# Mutational analysis of a thioredoxin minibinder

The target was thioredoxin from *Coprinus comatus*.

Target sequence: MVQVISNLDEFNKLTNSGKIIIIDFWATWCGPCRVISPIFEKFSEKYGANNIVFAKVDVDTASDISEEAKIRAMPTFQVYKDGQKIDELVGANPTALESLVQKSLA

Starting binder sequence: QNLEELSEEEIIKISEQGWRLFRAVKKAKSVEEVERVKREFEEFAKKNFHELYIDQFKELAKRIEEKLRELQ

Folding the sequences together gives this model.
């Protein structure tokens, strides 16, 4: 299951929760985002049992978050632990996304 | 063109330019500024036309016209 983050307060609470947080930064008008989104949802179901949270941010409606995360292109996937960005993937490559997720489990 | 014909680098480049234009429209304070963004958008859309980005181009065009109406 992919959790929606709607504002900076929710973002800060989740990224400082002590869990590993993988975030899909997307927009409704973003074609590549729509292609990869089902794959990200599938990974959330496949890998979500390991104290790892899958989340998404609509960069258009949550601009405070997208500015904080310094988003330049969509989709962008970022991994957070203890308030720190520890990994990032820009683009819609499913193989690279799965590698990002698997690396985060280690 | 379709998704299989665009490289990852092209996808990233097109996304970066589109997002920059969305922000430029939002920040514009005058008709002159919006018309500059509109010209940039038109070149961008012509040069980078692809079915994958139709919704992005439509949404950007919509916001440009909305901003012009607000400032006029």
């Amino acid at each position: 299951m992919v959790q929606v983050i709607s504002n900076l307060d929710e973002f800060n609470k989740l990224t400082n929760s002590g869990k590993i947080i993988i975030i899909d930064f997307w927009a409704t008008w973003c074609g590549p985002c729509r292609v990869i989104s089902p794959i990200f949802e599938k990974f959330s179901e496949k890998y979500g049992a390991n104290n790892i949270v899958f989340a998404k941010v609509d960069v258009d409606t949550a601009s405070d978050i997208s500015e904080e995360a310094k988003i330049r292109a969509m989709p962008t996937f970022q991994v957070y632990k203890d308030g720190q960005k520890i990994d990032e993937l820009v683009g819609a490559n499913p193989t690279a996304l799965e590698s990002l997720v698997q690396k985060s489990l280690a | 063109q379709n998704l299989e014909e665009l490289s990852e680098e092209e996808i990233i480049k097109i996304s970066e330019q589109g997002w920059r234009l969305f922000r430029a429209v939002k920040k514009a304070k005058s008709v002159e500024e919006v018309e500059r963004v509109k010209r940039e958008f038109e070149e961008f859309a012509k040069k980078n036309f692809h079915e994958l980005y139709i919704d992005q181009f439509k949404e950007l065009a919509k916001r440009i016209e909305e901003k012009l109406r607000e400032l006029q």

All structures and binding effects described here were predicted by computation, and none was measured experimentally.

## 1. K27H

The mutation K27H left predicted affinity essentially unchanged, so the starting design remained the baseline. Neither lysine nor histidine made a lasting target contact from this site in the binder's first helix, which probably explains the tolerance.

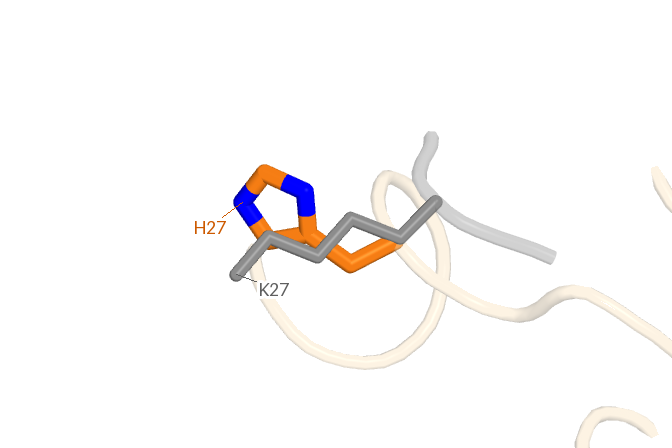
K27H is shown with the old side chain gray and the new one orange; target residues, blue in other close-ups, are too distant to appear. Dashes in these pictures mark polar contacts in a single prediction; the discussion ignores those that don't recur across predictions.

## 2. W19Y+K26R

With W19Y+K26R, the modelled interface neither improved nor deteriorated, and the baseline stood. Binder Trp19 had rested against target Trp29, Val59, Arg72 and Met74 and hydrogen-bonded to the Ile71 backbone. Tyrosine kept that packing, added Ile71 to it and bonded to target Ser66 instead. Binder Arg26 gained a salt bridge to target Glu67, while binder Glu16 lost its bridge to target Arg72, so gains and losses may have cancelled.

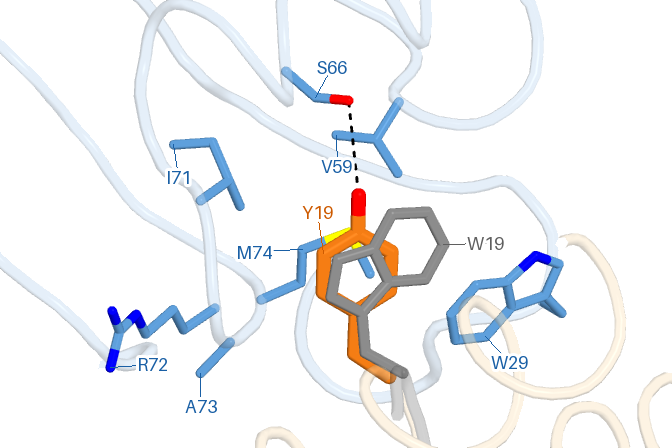
W19Y is shown among target Trp29, Val59, Ser66, Ile71, Arg72 and Met74.

## 3. W19Y+K26R+K27H

Predicted binding held steady with W19Y+K26R+K27H, which was not adopted. Binder Tyr19 occupied the same site without the bond to target Ser66. Binder Arg26 now hydrogen-bonded to target Ser63, and its change of partner suggests that it had no strongly preferred one.

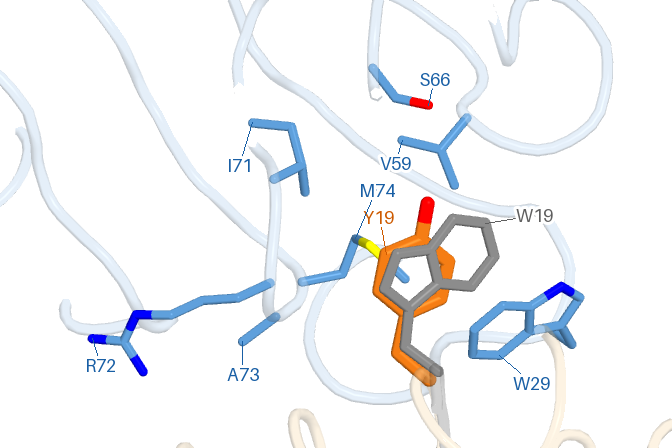
W19Y appears with target neighbours including Trp29, Ser66, Ile71 and Met74.

## 4. F22V+Q56M

F22V+Q56M slightly increased predicted affinity and became the baseline. Both binder positions still lay against target Trp29, and Met56 preserved the backbone-to-backbone hydrogen bond to it. Flexible, nonpolar methionine may suit the indole ring better than glutamine, and valine may crowd it less than phenylalanine, but this variant did not separate the two effects.

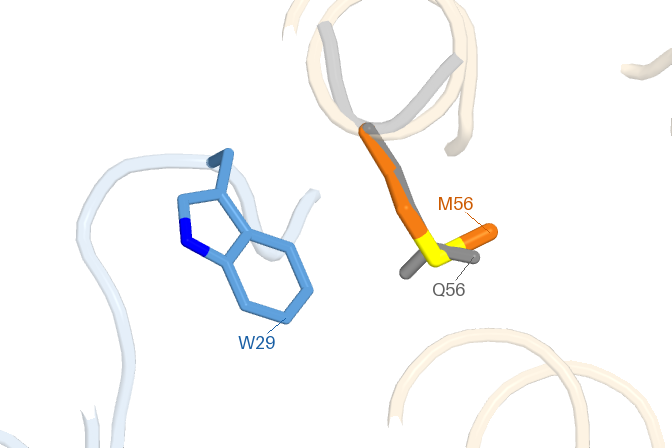
Q56M is shown beside target Trp29.

## 5. E59R

The modelled interface deteriorated sharply with E59R, and the mutation was discarded. Arginine kept the contact with target Trp29 and formed a salt bridge to target Asp60. However, binder Arg63 lost its own bridge to that aspartate, and binder Val22 and Asp55 lost their packing against Trp29. The new charge pair apparently just replaced an old one while disturbing the residues around the target's tryptophan.

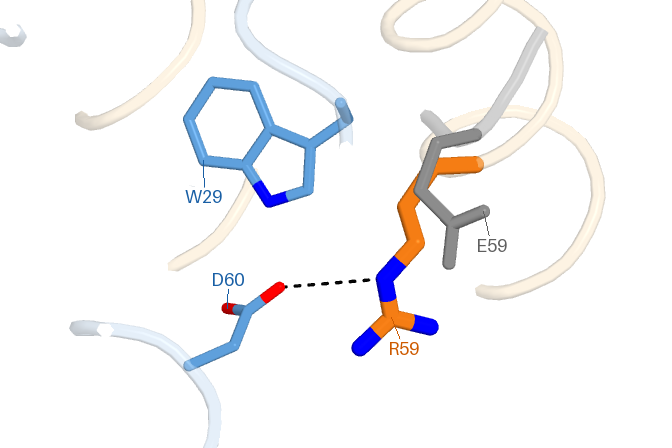
E59R is shown with target Trp29 and Asp60.

## 6. E8A+W19L

E8A+W19L made little difference to predicted binding and was not retained. Alanine gave up the hydrogen bond to target Asn93. Leucine lost target Val59 and the bond to the Ile71 backbone, but touched Trp29, Ile71, Arg72 and Met74. New contacts elsewhere, including binder Ile11 with target Ala92, may have compensated.

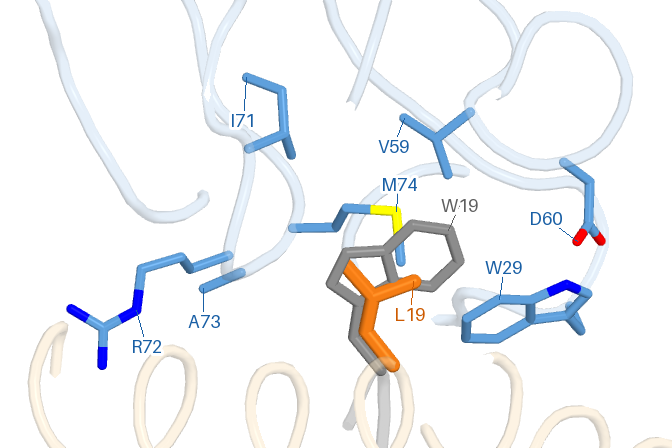
W19L is shown among target Trp29, Val59, Ile71, Arg72 and Met74.

## 7. L3I+I12R+S15I

L3I+I12R+S15I was predicted to diminish binding, leaving the baseline in place. Binder Leu3 had touched target Pro32, Val35 and Ala92, whereas isoleucine made no stable contact. Binder Arg12 bonded to the backbone of target Val90 but lost Gly91. Binder Ile15 exchanged serine's hydrogen bond to the target Met74 backbone for nonpolar packing. Covering a backbone polar group without supplying a partner can be costly, although any of these mutations could have been responsible.

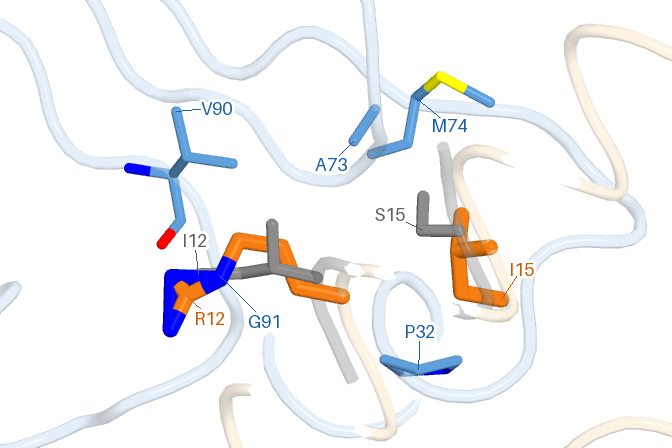
I12R and S15I are shown with target Pro32, Ala73, Met74, Val90 and Gly91.

## 8. L52S+D55W

Predicted affinity decreased greatly with L52S+D55W, which was rejected. Binder Ser52 kept the backbone hydrogen bond to target Gly31. Binder Trp55 lay against target Trp29 and Arg34 but could not reproduce aspartate's salt bridge to the latter. Farther away, binder Ile11 lost target Pro32, and binder Trp19 lost its bond to target Ile71, suggesting that the bulky ring or the altered loop had shifted the binder.

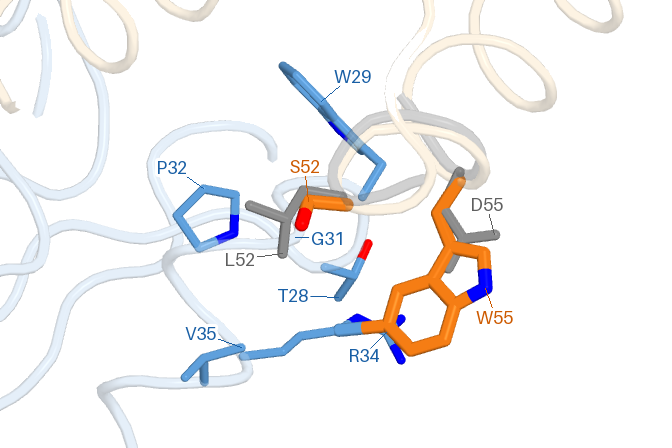
D55W and L52S are shown near target Trp29, Gly31, Pro32 and Arg34.

## 9. I12F

I12F had no appreciable effect on predicted affinity, so isoleucine stayed. Phenylalanine kept the contact with target Val90 and traded Gly91 for Ala73. This patch seemed to accept a larger hydrophobic group without rewarding it.

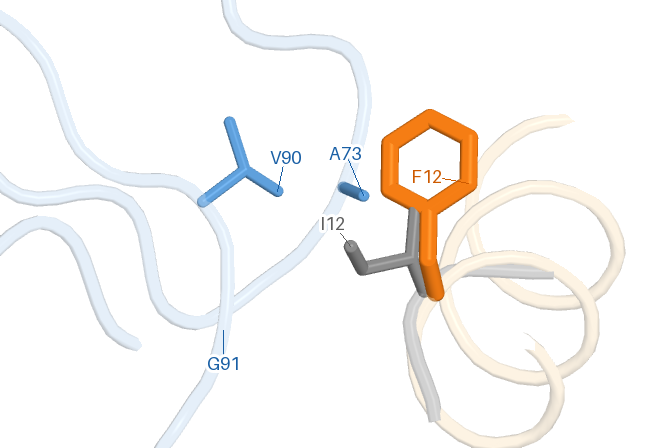
I12F is shown with target Ala73, Val90 and Gly91.

## 10. D55N

The modelled interface was about as good with D55N as without it, and the baseline was kept. Asparagine stayed against target Trp29 but lost the salt bridge to target Arg34. That bridge therefore appeared dispensable, and its loss alone was unlikely to explain variant 8.

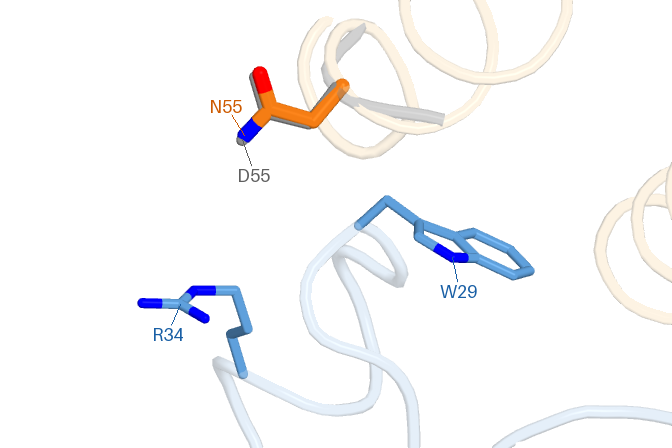
D55N is shown beside target Trp29 and Arg34.

## 11. W19I+D55W

W19I+D55W decreased predicted affinity and was set aside. Binder Ile19 touched target Arg72, Ala73 and Met74, but no longer reached Trp29 or Val59 or bonded to Ile71. Binder Trp55 spread across target Trp29, Gly31 and Arg34. Both variants containing D55W had now fared poorly, which hints that bulk was unwelcome there, though neither isolated it.

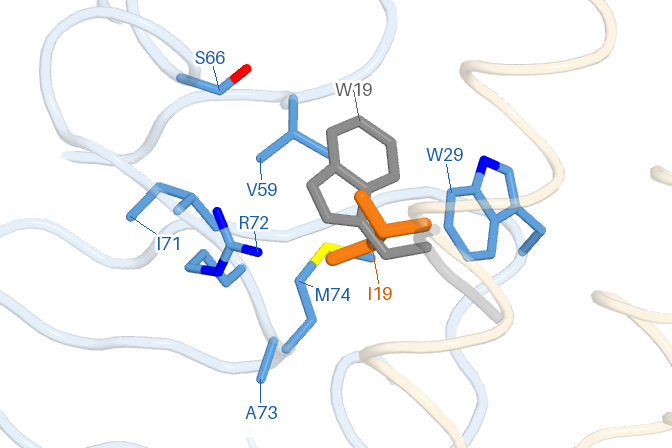
W19I is shown among target Trp29, Val59, Ile71, Arg72, Ala73 and Met74.

## 12. E8D+K27H+Y53F

E8D+K27H+Y53F was predicted to boost binding, and all three mutations entered the baseline. Binder Asp8 kept the hydrogen bond to target Asn93, binder Phe53 still rested on target Pro32, and binder His27 only grazed target Glu67. These nearly unchanged contacts did not explain the gain. The shorter aspartate may lose less freedom on binding, and a ring on proline needs no hydroxyl, but no single mutation could be credited.

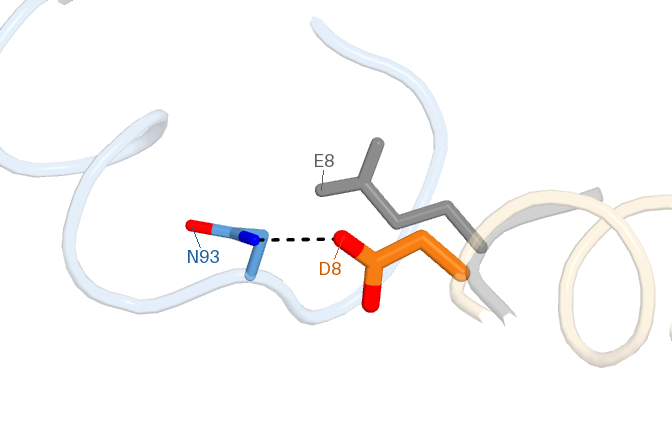
E8D is shown beside target Asn93.

## 13. W19Y

Introduced alone, W19Y slightly improved the modelled interface and was carried forward. Tyrosine kept target Trp29, Val59, Arg72 and Met74, and packed against Ile71 in place of the hydrogen bond to its backbone. The smaller ring may have fitted this largely nonpolar site a little better. Variants 2 and 3 had shown no gain, so any advantage seemed to depend on the surrounding sequence.

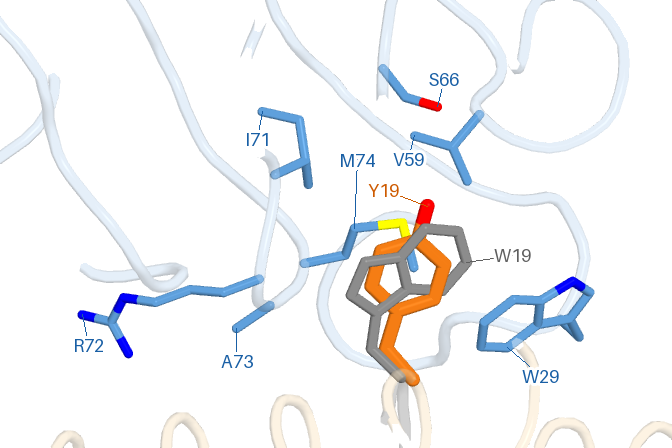
W19Y is shown with target Trp29, Val59, Ile71, Arg72 and Met74.

## 14. V22F

The reversion V22F probably decreased predicted affinity, and valine was retained. Either side chain touched target Trp29, and binder Tyr19 even gained a hydrogen bond to target Ser66, so the contacts offered no clear cause. The result tentatively supported a contribution from valine in variant 4.

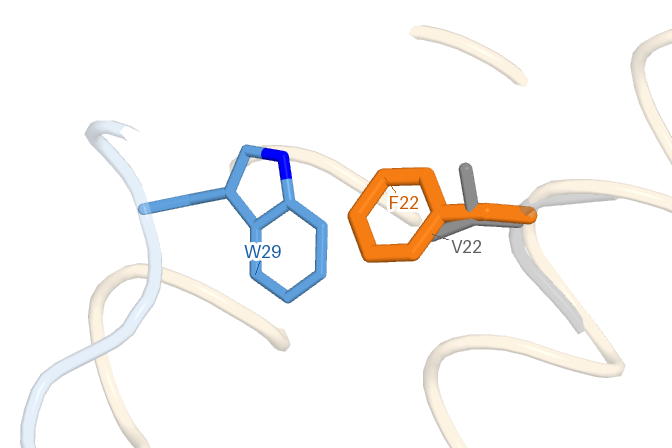
V22F is shown beside target Trp29.

## 15. E43V+R63L

Predicted binding barely moved with E43V+R63L, and neither mutation was kept. Binder position 43, in the second helix, had no stable target contact in either form. Binder Leu63 gave up the salt bridge to target Asp60, but binder Lys26 formed one instead and may have covered the loss.

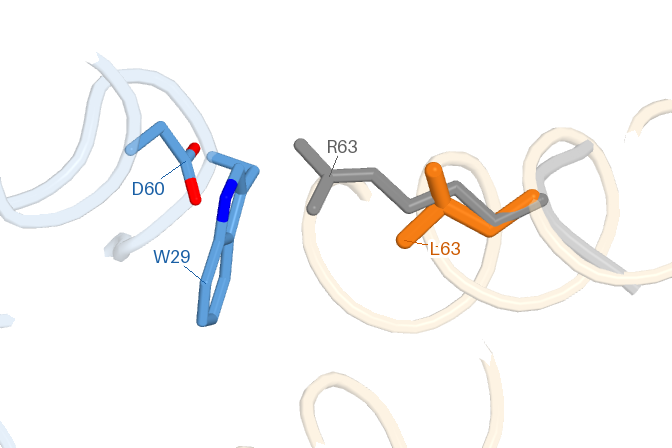
R63L is shown with target Trp29 and Asp60.

## 16. I11V+E16L+E59L

With I11V+E16L+E59L, the modelled interface deteriorated, and the baseline stood. Binder Val11 still touched target Pro32, and binder Leu59 still touched target Trp29. Binder Leu16 lay against target Arg72 and Ala73 without the former salt bridge to Arg72. The lost charge pair, the smaller side chain at position 11 or the lost polarity at position 59 could each have contributed.

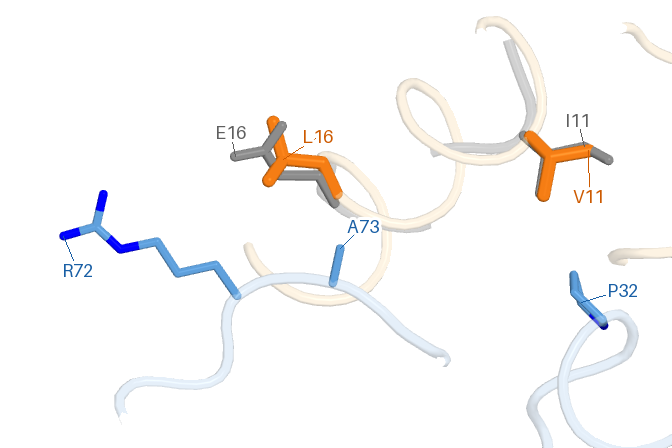
E16L and I11V are shown with target Pro32, Arg72 and Ala73.

## 17. D8T

D8T was predicted to diminish binding and was dropped. Aspartate had packed against target Asn93 and hydrogen-bonded to it, whereas threonine scarcely reached it. Binder Glu16 also lost its bridge to target Arg72. Aspartate's bond probably mattered in this baseline, although variant 6 had tolerated losing glutamate's equivalent while gaining contacts elsewhere.

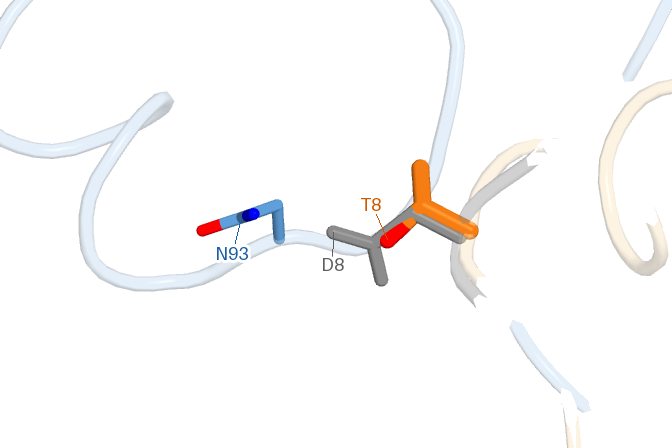
D8T is shown beside target Asn93.

## 18. D8H+R23D

Predicted affinity decreased with D8H+R23D, so the baseline was unchanged. Histidine touched target Asn93 without hydrogen-bonding to it, and binder Asp23 lost arginine's marginal contacts with target Ile71 and Arg72. Binder Tyr19 also slipped away from target Trp29 and Val59. Either the missing bond or the disturbed aromatic packing might account for the decline.

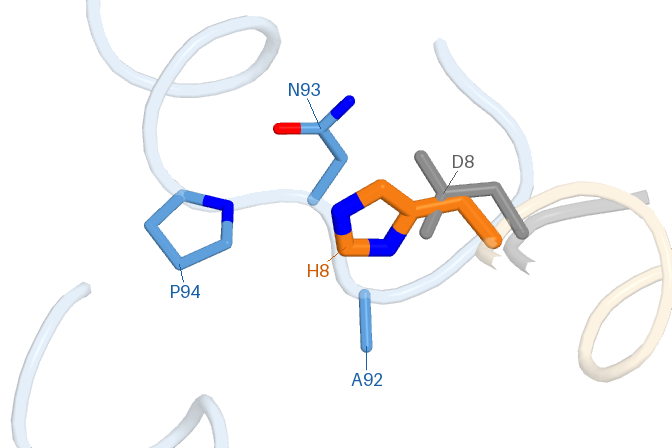
D8H is shown with target Ala92, Asn93 and Pro94.

## 19. E35L+K62R

E35L+K62R left predicted binding much the same and was not adopted. Neither binder position engaged the target steadily, before or after mutation. Binder Glu16 lost its packing and salt bridge with target Arg72 at no evident cost, suggesting, as in variant 2, that this pair was not essential.

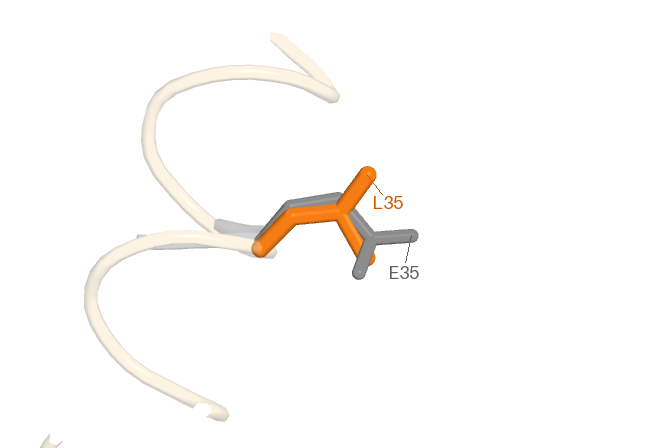
E35L is shown with no target residue near enough to draw.

## The final design

The best design was variant 13, which carried E8D+W19Y+F22V+K27H+Y53F+Q56M. Its modelled interface was confidently predicted and greatly improved over that of the starting binder.

Final binder sequence: QNLEELSDEEIIKISEQGYRLVRAVKHAKSVEEVERVKREFEEFAKKNFHELFIDMFKELAKRIEEKLRELQ

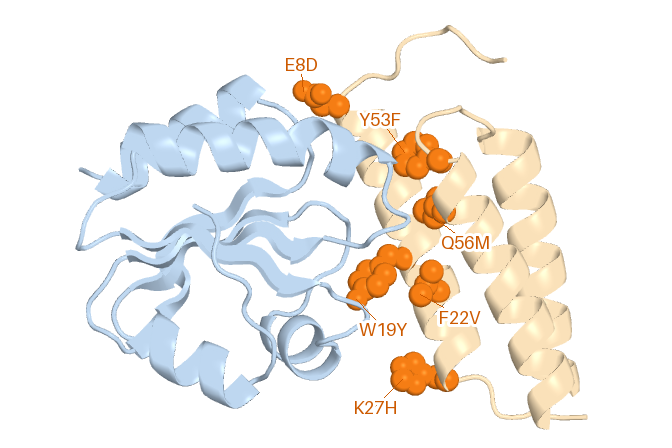
The final complex is shown with the target pale blue, the binder pale orange and the side chains that differ from the start as orange spheres.

## What the predictions favored

The predictions favored a binder that surrounded target Trp29, here with Tyr19, Val22, Asp55, Met56 and Glu59. Binder position 19 also reached target Val59, Ile71, Arg72 and Met74. Tyrosine narrowly led tryptophan there, and leucine was tolerated in combination. A small hydrophobic residue at position 22 paired well with methionine at 56, while position 55 accepted either aspartate or asparagine.

Beyond this cluster, the preferred design placed a short hydrogen-bonding side chain, Asp8, at target Asn93 and a small hydroxyl-bearing one, Ser15, at the target Met74 backbone. Nonpolar binder Ile11 and Phe53 covered target Pro32, and either isoleucine or phenylalanine at position 12 covered target Val90. The salt bridges from binder Glu16, Asp55 and Arg63 each appeared dispensable or replaceable.

Among single mutations, the predictions argued most strongly against arginine at binder position 59, and also against threonine at 8 and probably phenylalanine at 22. On evidence from combinations only, they disfavored tryptophan at 55, changes that removed the Ser15 hydrogen bond, and those that drew position 19 away from target Trp29.